Target, a gamma-glutamylcyclotransferase AIG2-like domain-containing protein from Candidatus Pelagibacterales: MDKLFVYGTLMPNNKNFFILKNILGNWQKAFTFGSVKKIRLEKDFEYDAIIPNSKVDKINGYLLTSFSLKYLWKKLDCYEGKHYQRVITDVYLKNNQKTKAYIYSLKISEL

Starting design, a minibinder of 67 residues: NARDMTDAEKHRFARSLALRGKEEAKRTGDVERIFELYFAELKRQRFSPDDIADKVLLWGQVMFAPN

Here is the predicted structure of the unmutated complex.
């Protein structure tokens, strides 16, 4: 069953949450490690980006576990846009449990 | 068969199927089984992968809408 770690623009108060709220699945508080950078990809616009495994900062978010995700990856990739890539990372849950999940991370080749 | 349907007909078909499934899920509590039956019917009707993705989101809109 596929898993997605959600942070920044995919959090409940962002426009991309409207697509995620209609996905049948289990939501859990979670965290991962990496660096959050504000990236200016266009004039007057900043984006949040996680670079996994770069620096040990704790990044809080949510883990979505859903059998629907495997049918939706193409749509989700489209909504995140060309500057982000979907990669696997380690995600941590309550009671020190660890799992692998997808995360949207900034593409290294940018601008 | 989906190739013989307009986009509007596909939407109505999938929405009707989702609404019937929602009522059954209320009685049984087995939401995952109802989703798998919905998905299987879309495949049987030969919905394209892109249409299936759209109808998976539609199913969630129907299922999680307030009664």
């Amino acid at each position: 069953m596929d898993k997605l770690f959600v942070y920044g623009t995919l959090m409940p108060n962002n426009k991309n949450f409207f697509i995620l709220k209609n996905i049948l699945g289990n939501w859990q508080k979670a965290f991962t490690f990496g660096s959050v950078k504000k990236i200016r990809l266009e004039k007057d616009f900043e984006y949040d980006a996680i670079i996994p495994n770069s620096k040990v900062d704790k990044i809080n978010g949510y883990l979505l576990t859903s059998f629907s995700l495997k049918y939706l990856w193409k749509k989700l990739d489209c909504y995140e846009g060309k500057h982000y890539q979907r990669v696997i990372t380690d995600v941590y849950l309550k009671n020190n449990q660890k799992t692998k999940a997808y995360i949207y991370s900034l593409k290294i080749s940018e601008l | 068969n989906a190739r013989d349907m307009t986009d509007a007909e596909k939407h109505r078909f999938a929405r009707s199927l989702a609404l019937r499934g929602k009522e059954e899920a209320k009685r049984t509590g087995d939401v995952e089984r109802i989703f798998e039956l919905y998905f299987a019917e879309l495949k049987r009707q030969r919905f394209s992968p892109d249409d299936i993705a759209d109808k998976v989101l539609l199913w969630g809109q129907v299922m999680f809408a307030p009664n």

The site joins two stretches of the target. One is a loop running from Asn22 to Gly25. The other begins with loop residues Phe67 and Ser68 and continues into a helix carrying Tyr71, Leu72 and the positively charged Lys70, Lys74 and Lys75. The binder faces this surface with its second and third helices.

All structures and outcomes described here are computed predictions, and none comes from an experiment. Each trial makes one substitution in the template, meaning the best design so far, and is judged against it.

## Trial 1: p.Phe35Met

Phe35, in the binder's second helix, rests against the target's Phe67. With methionine in its place, the design is predicted to bind much more weakly, and the starting design remains the template. The variant cannot be placed reliably on the target, so its contacts are unknown. A flexible chain may be a poor replacement for the broad, rigid face of an aromatic ring.

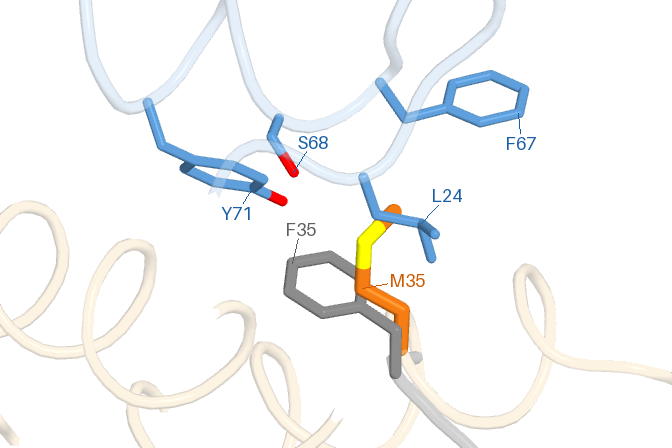
Close-up of p.Phe35Met, with the old side chain in gray, the new one in orange, and target residues Leu24, Phe67, Ser68 and Tyr71 in blue. Dashes in these pictures mark polar contacts in a single prediction; a bond that most other predictions lack is treated as absent in the text.

## Trial 2: p.Phe64Tyr

This substitution adds a hydroxyl to Phe64, which lies in the binder's third helix against the target's Asn22 and Leu24. Predicted affinity increases, and the variant becomes the template.

Tyr64 keeps those partners, also touches target Ile23, and forms hydrogen bonds to the backbone of Ile23 and Gly25. Elsewhere, binder Phe35 gains target Tyr71, binder Val56 gains target Ser68 and Tyr71, and binder Val31 leaves Leu24. The benefit may come from a better overall seating against the loop, so it cannot simply be assigned to the hydrogen bonds.

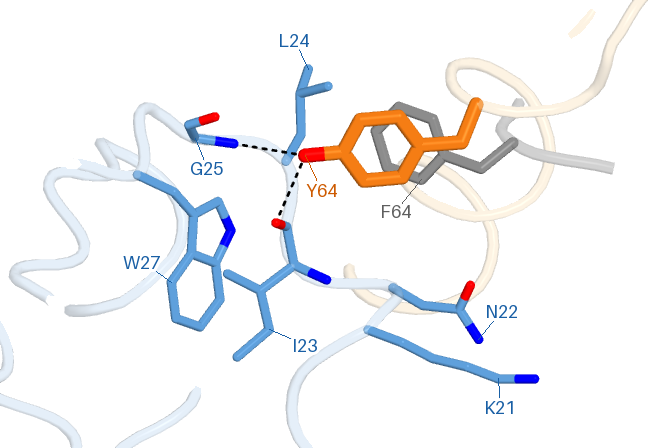
The p.Phe64Tyr substitution beside target residues Asn22, Ile23, Leu24 and Gly25.

## Trial 3: p.Trp59Phe

Trp59 of the binder's third helix leans on the target's Leu24, and phenylalanine offers a smaller ring. The variant comes out ahead in the prediction and is carried forward. Phe59 still meets Leu24, while binder Val56 loses touch with target Ser68 and Tyr71. No added contact explains the gain, though the smaller ring may fit more easily beside the leucine.

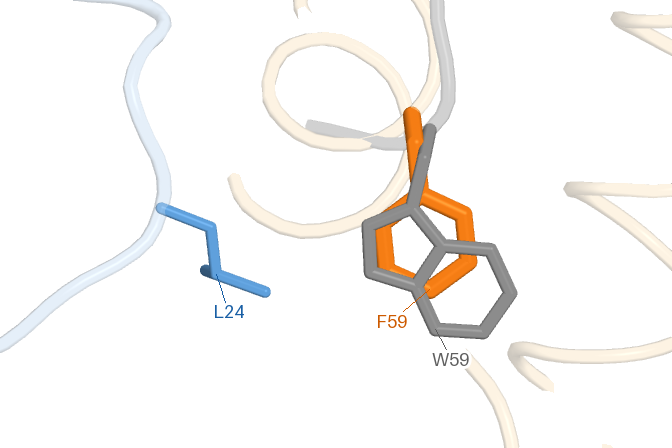
The p.Trp59Phe substitution next to target Leu24.

## Trial 4: p.Leu57Phe

Here phenylalanine replaces Leu57, a third-helix residue of the binder that sits against the target's Leu72 and Lys75. The predicted effect is strongly negative, so leucine stays.

Phe57 retains these neighbours and also reaches target Ile19 and Ile23, while the salt bridge from binder Asp50 moves from target Lys74 to Lys75. The ring probably pushes the helix out of its preferred position. Touching more of the target does not guarantee a better fit.

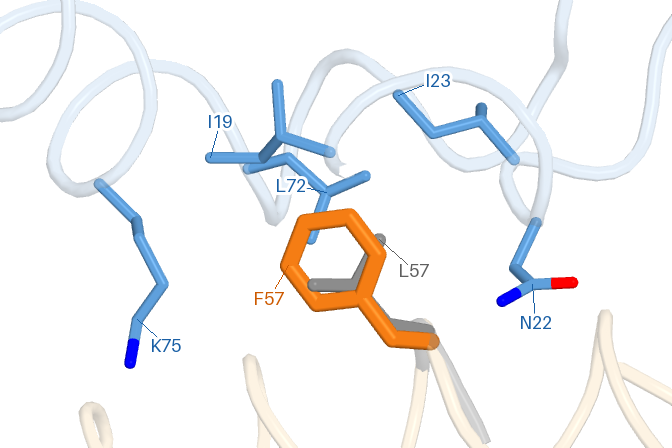
View of p.Leu57Phe among target residues Ile19, Ile23, Leu72 and Lys75.

## Trial 5: p.Asp50Glu

In the binder's third helix, Asp50 forms a salt bridge with the target's Lys74. Glutamate carries the same charge on a longer chain. Predicted affinity is essentially unchanged, and the template keeps aspartate. Glu50 finds no lasting partner on the target, which suggests that the bridge contributes little, as is common for charge pairs exposed to water.

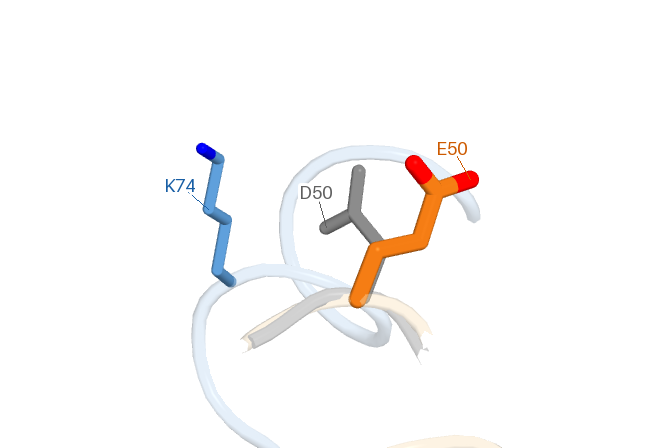
The p.Asp50Glu substitution with target Lys74.

## Trial 6: p.Gly60Ala

Gly60, in the binder's third helix, only grazes the target's Asn22 and Leu24. Alanine adds a methyl group. The design is predicted to bind far more weakly and is set aside.

Ala60 presses against target Asn22, Ile23 and Leu24, but binder Tyr64 loses its packing with Asn22 and Ile23. Although alanine usually suits a helix better, glycine's lack of a side chain probably lets this helix lie close to the loop.

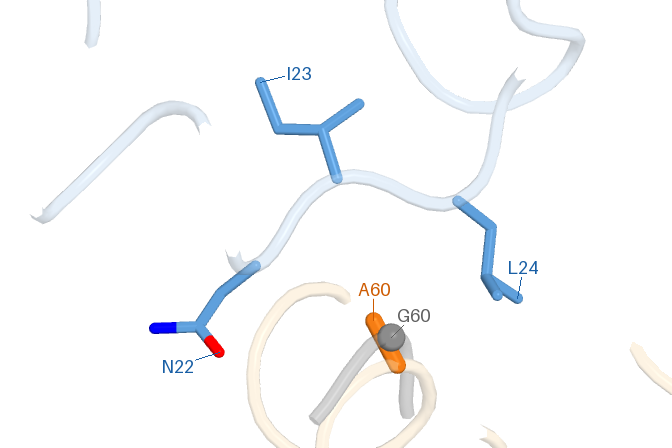
Close-up of p.Gly60Ala with target residues Asn22, Ile23 and Leu24.

## Trial 7: p.Phe39Val

The binder's Phe39, in the second helix, lies against the target's Tyr71 and is exchanged for the smaller, branched valine. The substitution is predicted to be helpful and joins the template.

Val39 still touches Tyr71. Binder Glu36 now forms a salt bridge with target Lys70 and a hydrogen bond with Tyr71, and binder Val56 regains target Ser68. A likely reading is that removing the bulky ring lets the two surfaces settle together.

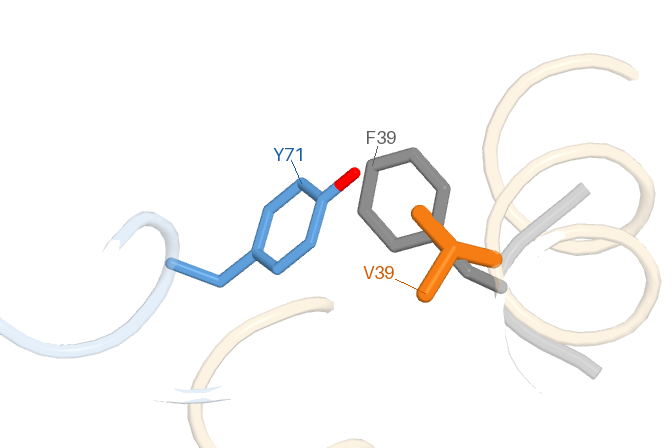
The p.Phe39Val substitution beside target Tyr71.

## Trial 8: p.Gly60Tyr

A large aromatic side chain replaces binder Gly60, which just brushes the target's Asn22 and Leu24. Predicted affinity decreases, and glycine is retained.

Tyr60 contacts target Ile23, Leu24 and Ser68, with a hydrogen bond to the serine, and binder Val31 returns to Leu24. However, binder Glu36 loses target Lys70 and Tyr71, and binder Val56 loses Ser68. Making room for the ring seems to cost more than its contacts repay.

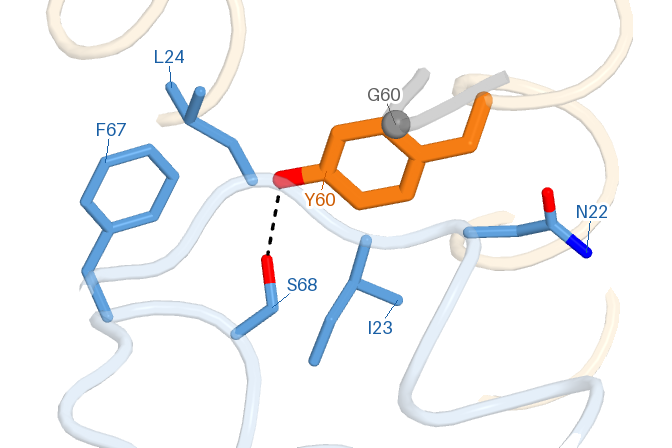
View of p.Gly60Tyr with target residues Ile23, Leu24, Phe67 and Ser68.

## Trial 9: p.Gly60Thr

Threonine brings a compact, polar side chain to the spot where binder Gly60 skims the target's Asn22 and Leu24. This variant comes out behind in the prediction and is dropped.

Thr60 lies against target Asn22, Ile23 and Leu24 and hydrogen-bonds to the backbone of Asn22 and Leu24. Meanwhile, the binder's Val56, Met63 and Tyr64 lose the target's Ser68, Leu24 and Asn22, respectively. Each side chain tried here appears to disturb its neighbours' packing, although the contacts do not explain why alanine, the smallest, fares worst.

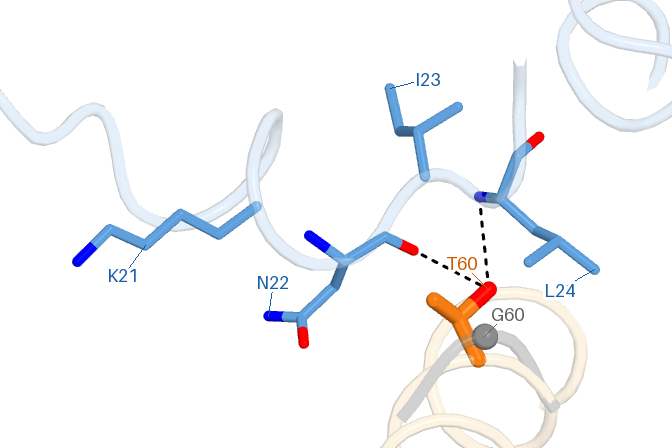
The p.Gly60Thr substitution alongside target residues Lys21 to Leu24.

## Trial 10: p.Glu32Asn

Glu32, in the binder's second helix, rests on the target's Phe67. Asparagine is shorter and uncharged. The predicted effect is neutral, leaving the template as it is. Asn32 keeps the Phe67 contact, binder Ile52 gains target Tyr71, and binder Glu36 loses its bonds to target Lys70 and Tyr71. A negative charge at position 32 appears unnecessary.

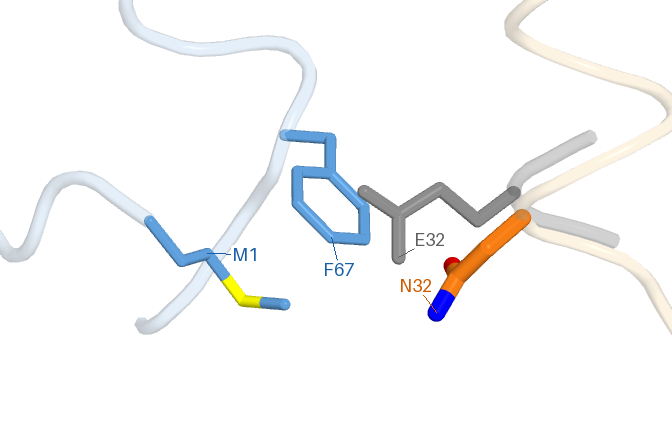
Close-up of p.Glu32Asn with target residues Met1 and Phe67.

## Trial 11: p.Val39Ser

Small, polar serine takes the place of binder Val39, which touches the target's Tyr71. The two designs come out level in the prediction, and valine stays. Ser39 still meets Tyr71, which gains packing from binder Lys43 and Ile52 and hydrogen-bonds to Lys43 in place of binder Glu36. These neighbours may make up for the lost hydrophobic surface.

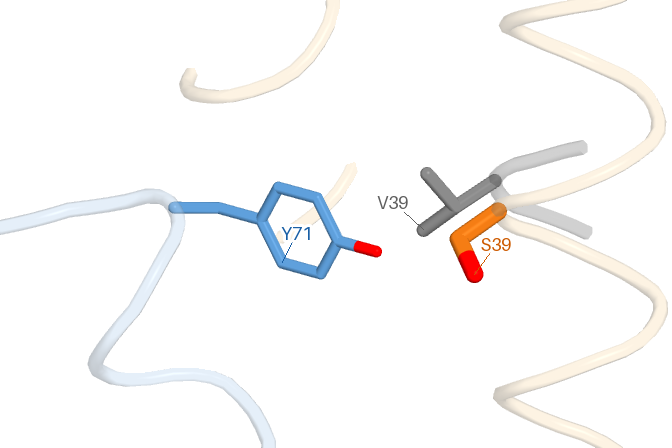
The p.Val39Ser substitution next to target Tyr71.

## Trial 12: p.Glu32Met

Binder Glu32, lying against the target's Phe67, is replaced by methionine, which is similar in length but hydrophobic. The variant is predicted to bind about as tightly as the template and is not adopted. Met32 contacts the same ring, while binder Glu36 parts from target Lys70 and Tyr71. A greasier side chain seems to bring no net advantage here.

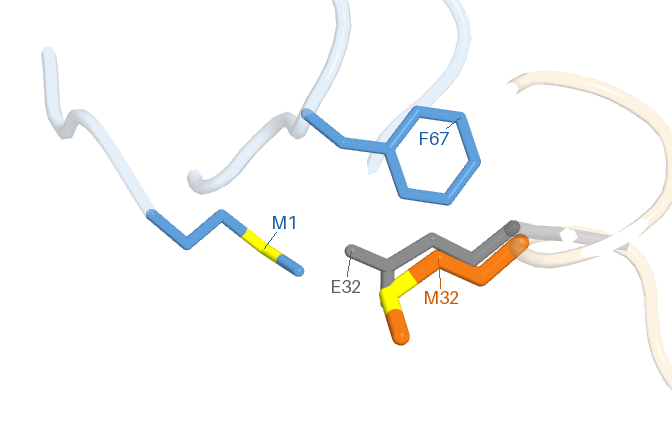
View of p.Glu32Met near target residues Met1 and Phe67.

## Trial 13: p.Val39Ala

This substitution trims binder Val39, a partner of the target's Tyr71, to a single methyl group. It is predicted to be harmless but brings no gain, so the template stands. Ala39 remains in contact with Tyr71, joined by binder Ile52 and Lys43, the latter also making a hydrogen bond. Since valine, serine and alanine perform alike, the advantage over phenylalanine probably lies in reduced bulk.

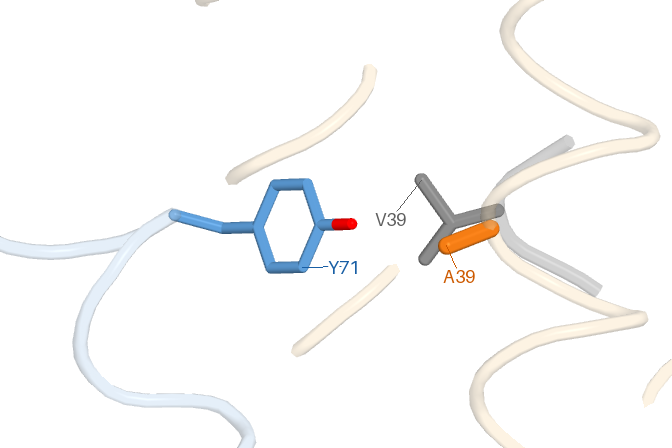
The p.Val39Ala substitution with target Tyr71.

## Trial 14: p.Gln61Arg

Gln61, in the binder's third helix, lies alongside the target's Asn22. Arginine adds length and a positive charge. Predicted affinity holds steady, and glutamine is kept. Arg61 touches the same asparagine without finding an acidic partner, which may be why the charge makes little difference.

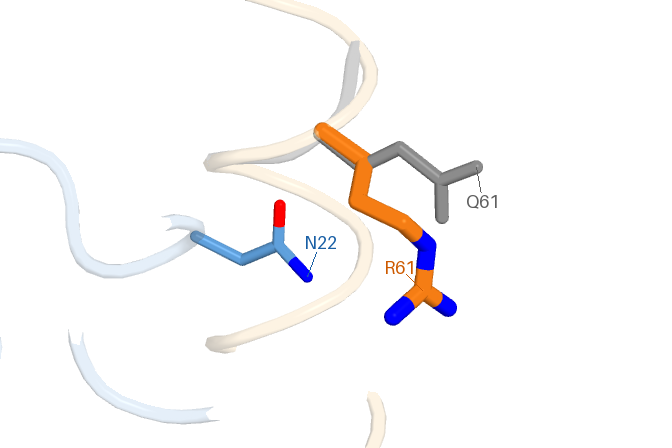
Close-up of p.Gln61Arg beside target Asn22.

## Trial 15: p.Gln61His

Histidine puts a short, polar ring where binder Gln61 meets the target's Asn22. The prediction shows no clear difference, and the template is unchanged. His61 makes only glancing contact with Asn22, suggesting that close packing from this position matters little.

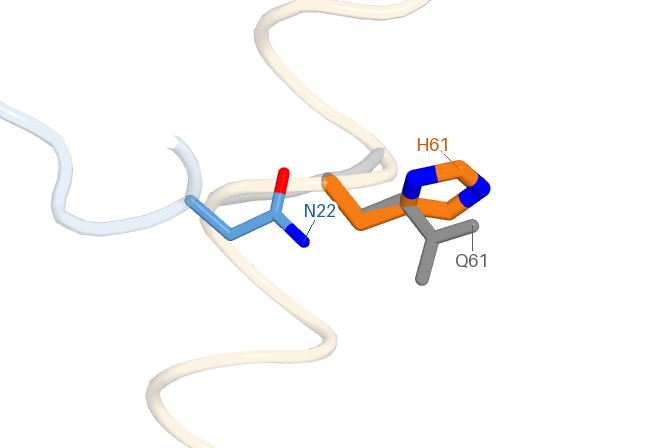
The p.Gln61His substitution near target Asn22.

## Trial 16: p.Lys43Leu

The binder's Lys43, in the second helix, has only marginal contact with the target's Tyr71. Swapping it for hydrophobic leucine leaves predicted affinity about where it is, so lysine remains. Leu43 has no persistent target contact, binder Ile52 gains Tyr71, and binder Glu36 loses target Lys70 and Tyr71. In this template, position 43 probably sits too far toward the rim to matter much.

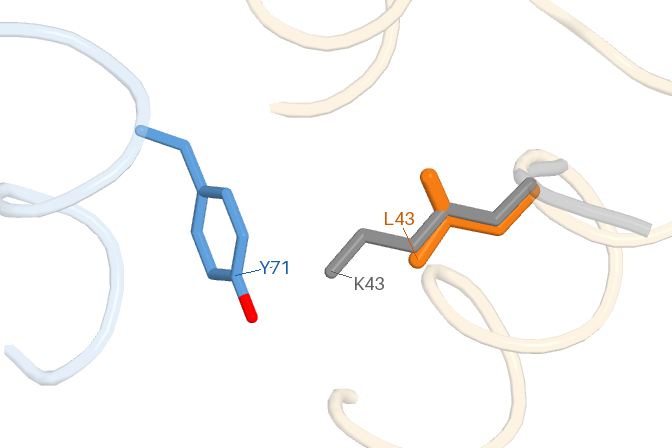
View of p.Lys43Leu with target Tyr71.

## Trial 17: p.Tyr64Leu

Binder Tyr64 covers the target's Asn22, Ile23 and Leu24 and hydrogen-bonds to the backbone of Ile23 and Gly25. Leucine has neither ring nor hydroxyl. The variant draws level in the prediction, and tyrosine stays in the template.

Leu64 touches only Asn22 and Leu24, as phenylalanine does in the starting design. The hydrogen bonds therefore appear dispensable. Leucine may fit the loop well in its own way, but the contacts do not show why it matches tyrosine.

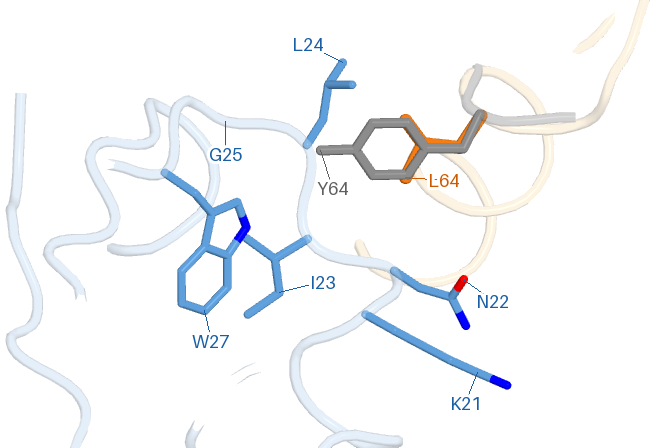
The p.Tyr64Leu substitution beside target residues Asn22, Ile23, Leu24 and Gly25.

## Trial 18: p.Met63Trp

Met63, in the binder's third helix, rests against the target's Leu24 and is replaced by the much larger tryptophan. The predicted effect is negligible, and methionine is retained. Trp63 also meets Leu24, while binder Tyr64 loses its contact with target Asn22 and its hydrogen bond to target Ile23. The position seems to tolerate bulk without profiting from it.

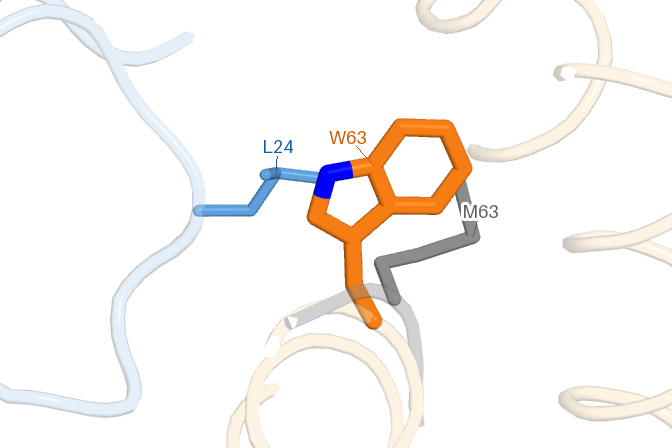
Close-up of p.Met63Trp next to target Leu24.

## Trial 19: p.Glu32Ile

Branched, hydrophobic isoleucine replaces binder Glu32 against the target's Phe67. The design is predicted to bind neither more tightly nor more weakly, so glutamate stays. Ile32 keeps the contact, and binder Glu36 again loses target Lys70 and Tyr71. Every residue tried at position 32 reaches Phe67, which may be all that is needed there.

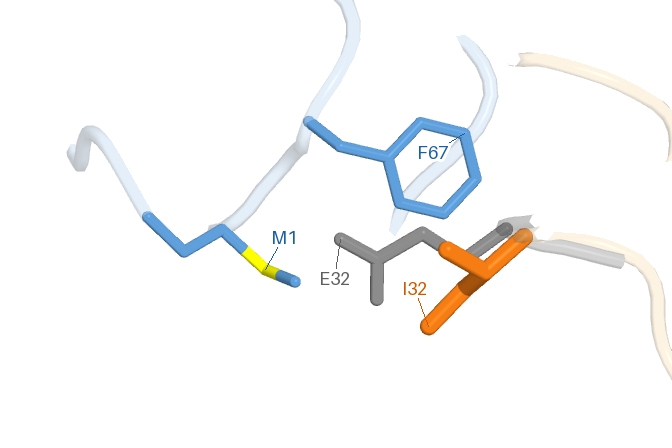
The p.Glu32Ile substitution with target residues Met1 and Phe67.

## The best design

The best design of the series carries p.Phe39Val, p.Trp59Phe and p.Phe64Tyr. It is predicted to bind much more tightly than the starting design, and its interface is modelled with confidence.

Its sequence: NARDMTDAEKHRFARSLALRGKEEAKRTGDVERIFELYVAELKRQRFSPDDIADKVLLFGQVMYAPN

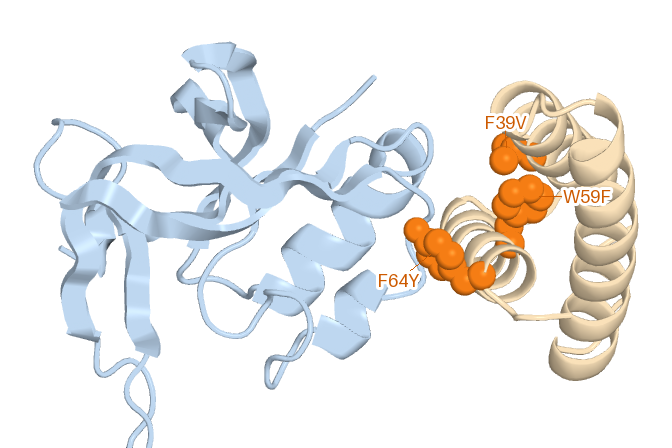
The whole final complex, with the target in pale blue, the binder in pale orange, and side chains that differ from the start as orange spheres.

## What this target wants from a binder

Around the target's Phe67 and Tyr71, the predictions favor an aromatic ring at binder position 35 and a small residue at 39, where valine, serine and alanine all serve. Against the target's Leu72 and Lys75, they favor leucine at binder position 57.

Along the target loop from Asn22 to Gly25, they favor glycine at binder position 60, with largely hydrophobic side chains around it. Phenylalanine is preferred to tryptophan at 59, and tyrosine to phenylalanine at 64, where leucine does about as well as tyrosine.

Binder positions 32, 43, 50, 61 and 63 accept the alternatives tried. The binder's Glu36, Asp50 and Asp54 pair with the target's Lys70, Lys74 and Lys75, but the first two bridges can be lost with little change in predicted affinity, and the third is untested.

The changes to avoid are methionine at binder position 35, phenylalanine at 39 or 57, and a side chain at 60. Overall, the predictions favor a close, uncrowded fit over extra contacts that displace the neighbours.